# Nanobody substitutions against a PD-(D/E)XK nuclease family protein

The target was a PD-(D/E)XK nuclease family protein from Cyanophyceae.

Target sequence: MQHAKPYWDSIEPVLQDIHEVRLVEGSVFHYDLSYAGRVDCVASYKGIPCVCDWKTADKPKGSVERLRDSPLQLAAYMGAVNQFYQEYGIHLRHALLVVAVPEMPAEVFWFEPDNMMIYWQQWERRVGEFWQRRGTMTPSSI

Starting nanobody, numbered sequentially along the chain: QVQLQESGGGLVQPGGSLRLSCAASGTPLSYFTTGWYRQAPGKERELVASISSLGITKYAESVEGRFTISRDNVKNTLYLQMNSLKPEDTAMYYCRDYFSGSWGQGTQVTVSS

In silico complex, binder last:
Amino acid sequence: MQHAKPYWDSIEPVLQDIHEVRLVEGSVFHYDLSYAGRVDCVASYKGIPCVCDWKTADKPKGSVERLRDSPLQLAAYMGAVNQFYQEYGIHLRHALLVVAVPEMPAEVFWFEPDNMMIYWQQWERRVGEFWQRRGTMTPSSI
Amino acid sequence: QVQLQESGGGLVQPGGSLRLSCAASGTPLSYFTTGWYRQAPGKERELVASISSLGITKYAESVEGRFTISRDNVKNTLYLQMNSLKPEDTAMYYCRDYFSGSWGQGTQVTVSS
Repeated sequence: MQHAKPYWDSIEPVLQDIHEVRLVEGSVFHYDLSYAGRVDCVASYKGIPCVCDWKTADKPKGSVERLRDSPLQLAAYMGAVNQFYQEYGIHLRHALLVVAVPEMPAEVFWFEPDNMMIYWQQWERRVGEFWQRRGTMTPSSI
Repeated sequence: QVQLQESGGGLVQPGGSLRLSCAASGTPLSYFTTGWYRQAPGKERELVASISSLGITKYAESVEGRFTISRDNVKNTLYLQMNSLKPEDTAMYYCRDYFSGSWGQGTQVTVSS
């Protein structure tokens, strides 16, 4: 039951809408807020540049509320990409989360700029609280 | 897309004051941490002051007590009040939005006797 094919079949149709891949499993760093991570993908979804993340699940999530911290993580990735890869002309405002579910079409969560700004505010607060509490500790990777 | 435009730089004597402005368009500044940076010739850009979306401020040690960062959410404008200016403050000053990574074009501050 751990074969990858059912998850691949789930996500493959969505991949047909993804083009202009700029980054795959790329290391990113936000120097001003001192956090780092690895982003799954930066590409265009239906012609719109975005940060992309891939998840697997046994059952559909059904709503954004059930994604827990994934939207915050997407905002963190986006801010880091925008700062770290600025010299390459990358300026992201959207995010894509794709959840592969066996024997079903993948769940697609598309986040507009207003969504991402709200999640970024929450992420900034979390990073600020982390540094105030711990002094000079480097934040964990996301 | 966020666009940032700095103004208010100029030539001033040591001990003088200037107020820099950074007008933003494309999104409210209240959503982001924004900051003032400066770059002297031959040096890297350095953080001067930042203000978070909640209004929490941070200052470089070299300017603390002399500079004040503030934000007007109605005018969507970031400010840097610079008092007791020193020749070492001479630099091109930039504002930056931490989420988009956008920079303004910069405004020159020159402090000379």

All structures and effects were computed by comparing predicted complexes, and none was measured.

## Round 1: Tyr31Phe and Phe32Tyr

In the binder's CDR1, Tyr31 rested on target Met117, and Phe32 on Met117 and Trp120. The predicted verdict on Tyr31Phe with Phe32Tyr was much weaker binding. The model could not place the binder reliably. Either the hydroxyl removed or the one added may have been responsible, and the starting design remained the current lead.

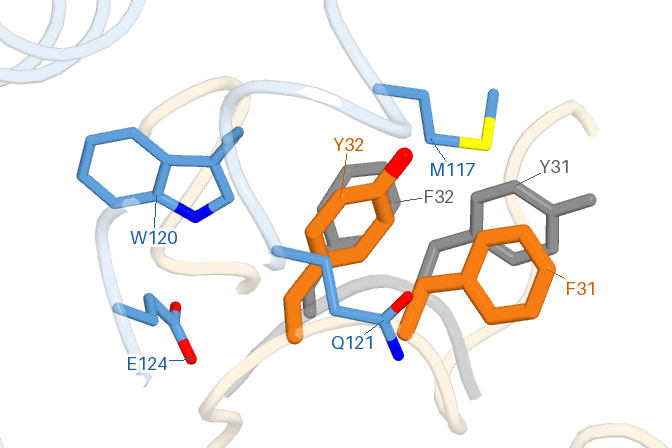
Tyr31Phe and Phe32Tyr (old side chains gray, new orange) beside target Met117, Trp120, Gln121 and Glu124 (blue). These views use one predicted model apiece and draw its polar contacts as dashes; a bond that most other predictions lack is treated as absent in the text.

## Round 2: Phe32Ile and Phe99Leu

Binder Phe32 shared target Met117 and Trp120 with CDR3 Phe99, which also touched Met78 and Met116. Once Phe32Ile and Phe99Leu were in the sequence, predicted affinity was higher, and both were kept. Ile32 retained Trp120, while Leu99 lost only Met116 and preserved its backbone hydrogen bond to target Asn82. Smaller aliphatic side chains may have fitted this hydrophobic patch better, although neither was tested alone.

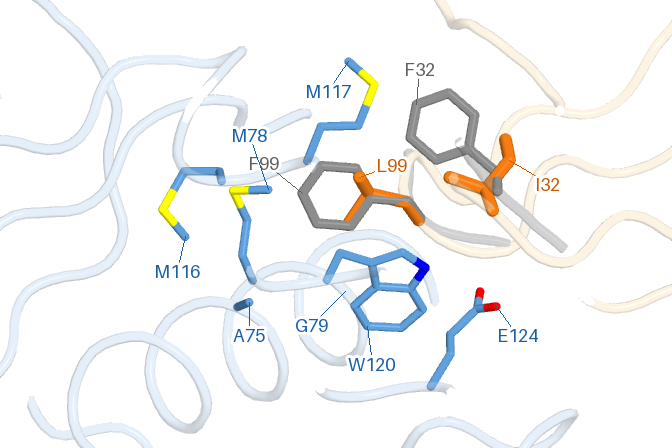
Phe32Ile and Phe99Leu near target Met78, Met116, Met117 and Trp120.

## Round 3: Ser100Trp

CDR3 Ser100 only grazed target Asn82 and His91. With Ser100Trp in place, modelled binding was stronger, and this design became the current lead. The indole lay against target Met78, Arg93 and Pro113, probably covering surface that serine could not reach. Elsewhere, binder Ser53 gained a hydrogen bond to target Glu124, while Ile32 eased away from target Trp120.

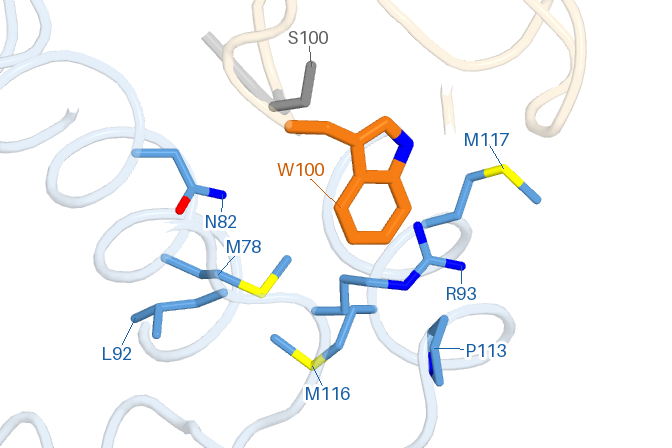
Ser100Trp near target Met78, Arg93 and Pro113.

## Round 4: Tyr98Phe

CDR3 Tyr98 lay against target His30, Asp32 and Leu33, with a backbone hydrogen bond to His30. Predicted binding held steady for Tyr98Phe, which was not adopted. Phenylalanine preserved all these contacts, suggesting that the hydroxyl contributed little.

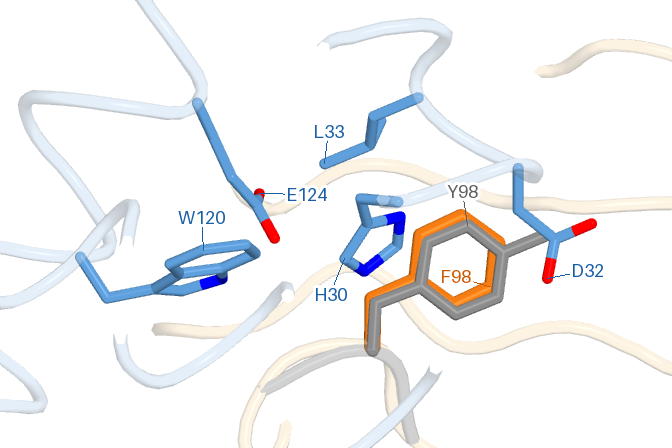
Tyr98Phe near target His30, Asp32 and Leu33.

## Round 5: Thr27Arg and Ile32Leu

In CDR1, Thr27 brushed target Met117, and Ile32 only skimmed Trp120 and Glu124. Once Thr27Arg and Ile32Leu were introduced, computed affinity fell, and both were dropped. Arg27 touched target Pro113 and Met117 and formed a salt bridge with Asp114, but also approached the positive Arg93. Leu32 met target Trp120, while binder Leu54 lost target Arg125. Either charge repulsion or the altered branching at position 32 could have contributed.

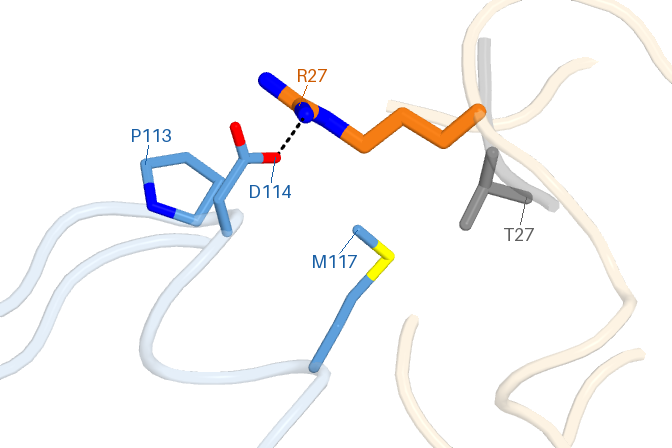
Thr27Arg near target Pro113, Asp114 and Met117.

## Round 6: Arg96Lys and Tyr98Leu

CDR3 Arg96 formed a salt bridge with target Asp32, touched Gln83 and hydrogen-bonded to Gln86, while Tyr98 covered target His30, Asp32 and Leu33. With Arg96Lys and Tyr98Leu in place, predicted binding roughly matched the current lead, which was retained. Lys96 kept the salt bridge and hydrogen-bonded to Gln83 instead of Gln86. Leu98 kept tyrosine's partners and added a backbone hydrogen bond to Gln83, so gains and losses may have balanced.

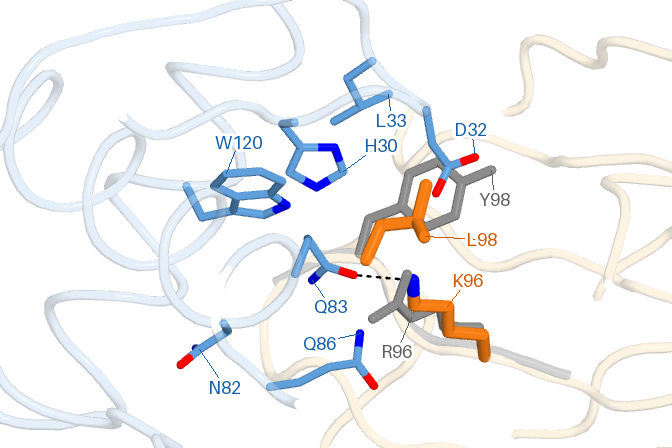
Arg96Lys and Tyr98Leu near target His30, Asp32, Leu33, Gln83 and Gln86.

## Round 7: Thr33Ile and Trp100Asn

CDR1 Thr33 hydrogen-bonded to target Glu124 through both backbone and side chain, and binder Trp100 covered target Met78, Arg93 and Pro113. The computed verdict on Thr33Ile with Trp100Asn was far weaker binding, and both were discarded. No dependable complex emerged. Losing the hydroxyl, the indole or both may have destabilized the interface.

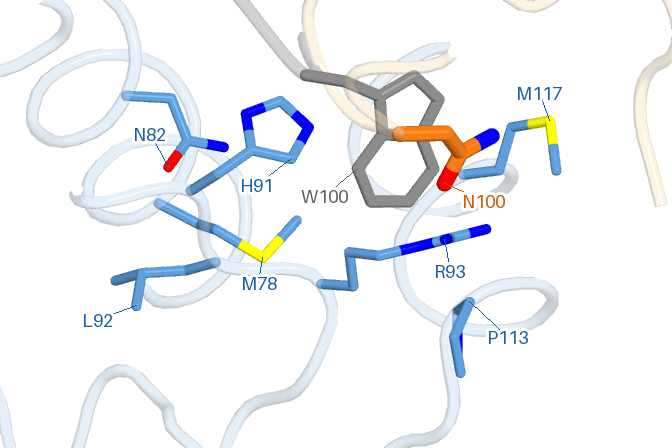
Trp100Asn near target Met78, Arg93 and Pro113.

## Round 8: Thr27Arg

Binder Thr27 had only marginal contact with target Met117. Once Thr27Arg alone was in the sequence, predicted affinity was essentially unchanged, and threonine was retained. Arg27 again reached target Pro113, Met117 and Asp114, but its salt bridge was perhaps too exposed to help. The loss in round 5 therefore probably involved Ile32Leu, alone or in combination.

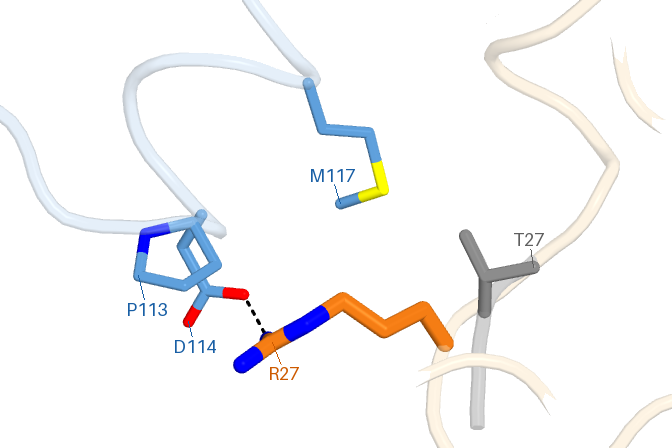
Thr27Arg beside target Pro113, Asp114 and Met117.

## Round 9: Thr33Asn and Trp100Asp

Binder Thr33 held target Glu124, and Trp100 lay on target Met78, Arg93 and Pro113. With Thr33Asn and Trp100Asp in place, modelled binding was much weaker, and neither was kept. The binder had no reliable placement. Asparagine's polarity and aspartate's potential pairing with Arg93 apparently could not replace the previous interactions, though the two effects were inseparable.

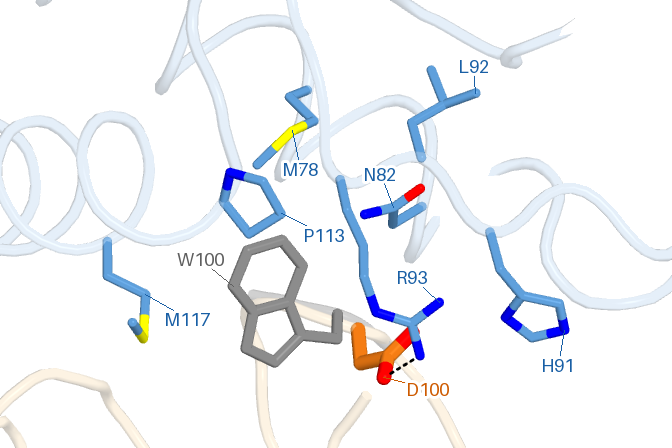
Trp100Asp near target Met78, Arg93 and Pro113.

## Round 10: Leu54Glu

CDR2 Leu54 leaned on target Arg125. Predicted binding improved with Leu54Glu, which joined the current lead. Glutamate maintained the packing and added a salt bridge to Arg125. The gain probably came from complementing a charge that leucine had left unpaired.

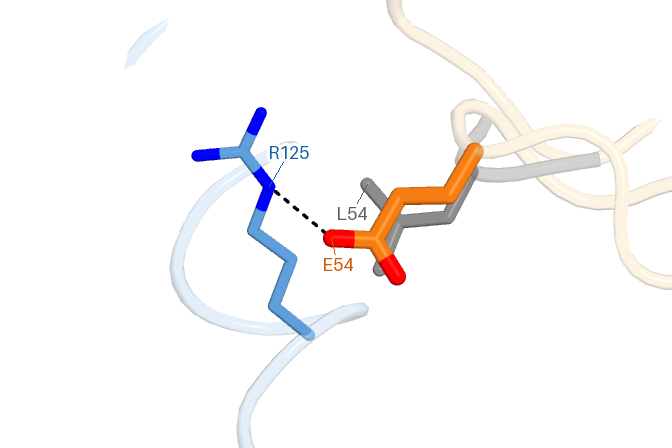
Leu54Glu beside target Arg125.

## Round 11: Leu99Met

Binder Leu99 nestled among target Met78, Met117 and Trp120. Once Leu99Met was introduced, expected affinity was lower, so leucine stayed. Methionine kept every contact and added target Met116, so the contacts did not explain the decline. Its greater flexibility may have been a cost.

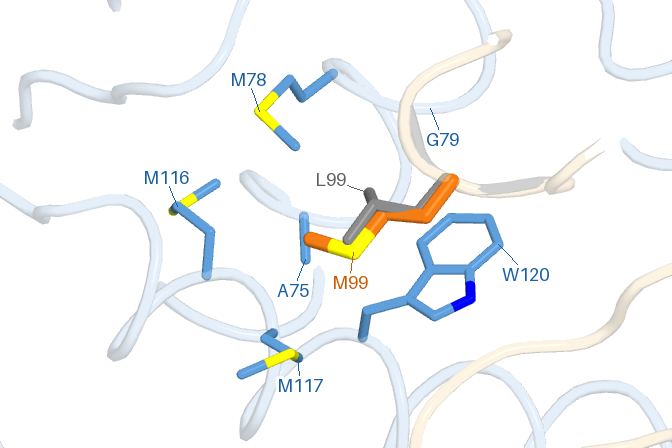
Leu99Met near target Met78, Met116, Met117 and Trp120.

## Round 12: Leu99Arg

Binder Leu99 occupied the same pocket, with its backbone bonded to target Asn82. With Leu99Arg in place, predicted binding was far weaker than for the current lead, and the substitution was rejected. The complex could not be modelled with confidence, probably because a long, charged side chain was poorly accommodated among methionines and tryptophan.

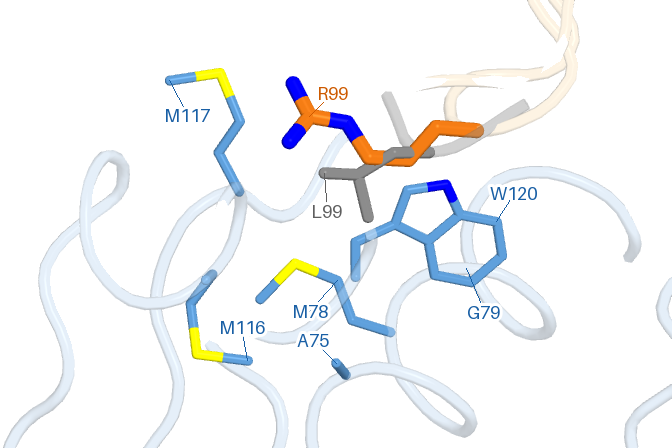
Leu99Arg near target Met78, Met116, Met117 and Trp120.

## Round 13: Tyr31Val and Gly101Ala

Binder Tyr31 now spanned target Met117, Ile118 and Gln121, while CDR3 Gly101 scarcely met target Asn82 and Gln86. Modelled binding worsened for Tyr31Val with Gly101Ala, and both were set aside. Val31 lost Ile118, whereas Ala101 touched Asn82 and made a backbone hydrogen bond to Gln86. Reduced coverage at position 31 or lost flexibility at 101 could have explained the result.

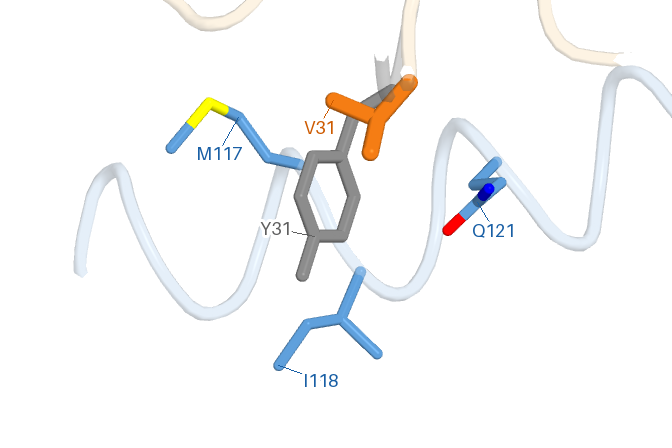
Tyr31Val near target Met117, Ile118 and Gln121.

## Round 14: Pro28Met and Gly101Gln

CDR1 Pro28 rested on target Met117, and Gly101 lay loosely beside target Asn82 and Gln86. Once Pro28Met and Gly101Gln were present, computed affinity was about the same, and neither was adopted. Met28 kept Met117, and Gln101 hydrogen-bonded to target His30 and touched Asn82 and Gln83. Binder Leu99 lost Met117, possibly offsetting these additions.

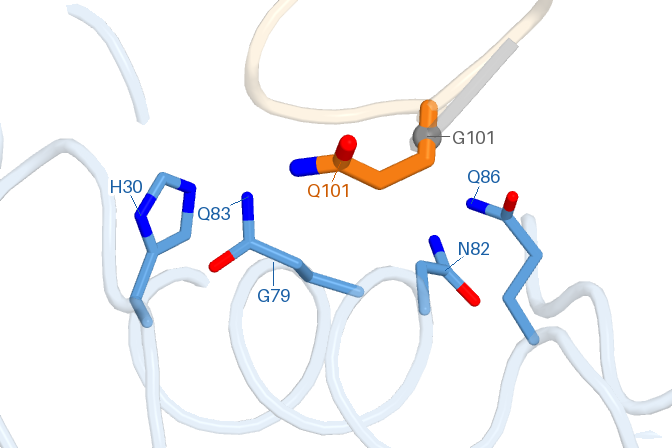
Gly101Gln near target His30, Asn82, Gln83 and Gln86.

## Round 15: Tyr98Leu

Binder Tyr98 still covered target His30, Asp32 and Leu33. With Tyr98Leu alone, predicted binding was weaker, so tyrosine remained. Leucine had the same partners, leaving no lost contact to explain the result. Since phenylalanine had been tolerated, a flat ring may have fitted better. In round 6, Lys96 or the earlier background may have masked this preference.

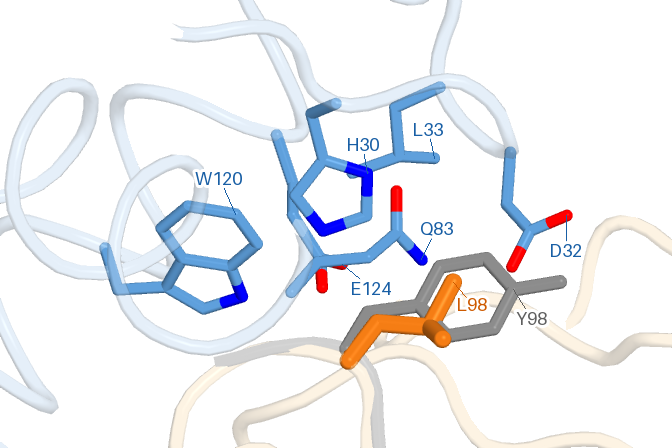
Tyr98Leu near target His30, Asp32 and Leu33.

## Round 16: Ile32Lys and Gly101Asn

Binder Ile32 sat against target Trp120, and Gly101 made little contact with target Asn82 and Gln86. The predicted verdict on Ile32Lys with Gly101Asn was weaker binding, and both were dropped. Lys32 only grazed Trp120. Asn101 hydrogen-bonded to the Asn82 backbone and to Gln86, but binder Arg96 and Trp103 lost their bonds to Gln86, and Ser53 lost target Glu124. Poorer hydrophobic packing and displaced hydrogen bonds were both plausible causes.

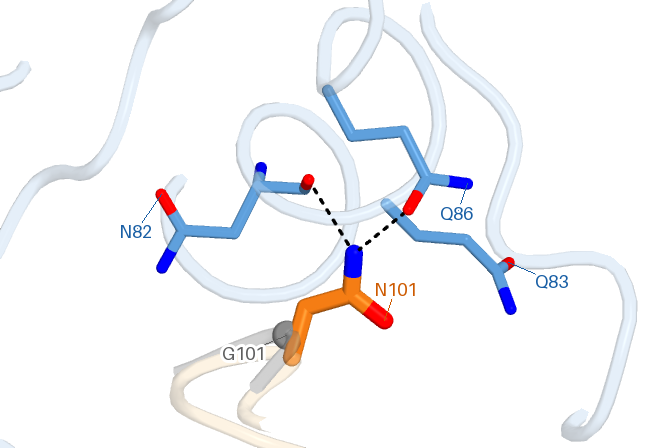
Gly101Asn near target Asn82, Gln83 and Gln86.

## The best design and what the target favored

The best design came from round 10 and carried Phe32Ile, Leu54Glu, Phe99Leu and Ser100Trp. Its interface was modelled confidently, and its predicted binding was far stronger than at the start.

Final sequence: QVQLQESGGGLVQPGGSLRLSCAASGTPLSYITTGWYRQAPGKERELVASISSEGITKYAESVEGRFTISRDNVKNTLYLQMNSLKPEDTAMYYCRDYLWGSWGQGTQVTVSS

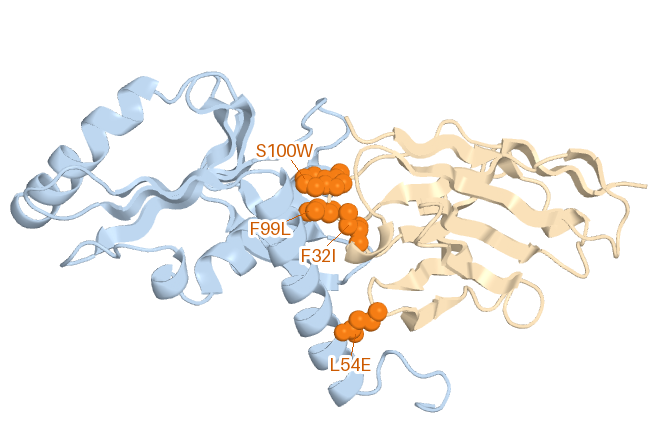
The final complex, with the target pale blue, the binder pale orange and side chains differing from the start as orange spheres.

The predictions favored a hydrophobic center, with binder Leu99 among target Met78, Met117 and Trp120, Ile32 against Trp120, and a large Trp100 over Met78, Arg93 and Pro113. They also favored an aromatic ring at binder position 98 and an acidic side chain at 54, facing target Arg125. Binder Tyr31 and Thr33 appeared worth retaining, although they were changed only in pairs. Further hydrogen bonds ran from binder Ser53 to target Glu124, Tyr37 to Asp32, and Arg96 and Trp103 to Gln86.

The predictions disfavored methionine and especially arginine at position 99, leucine alone at 98, and replacing Thr33 and Trp100 together. Designs with extra contacts at positions 27 or 101 brought no predicted gain.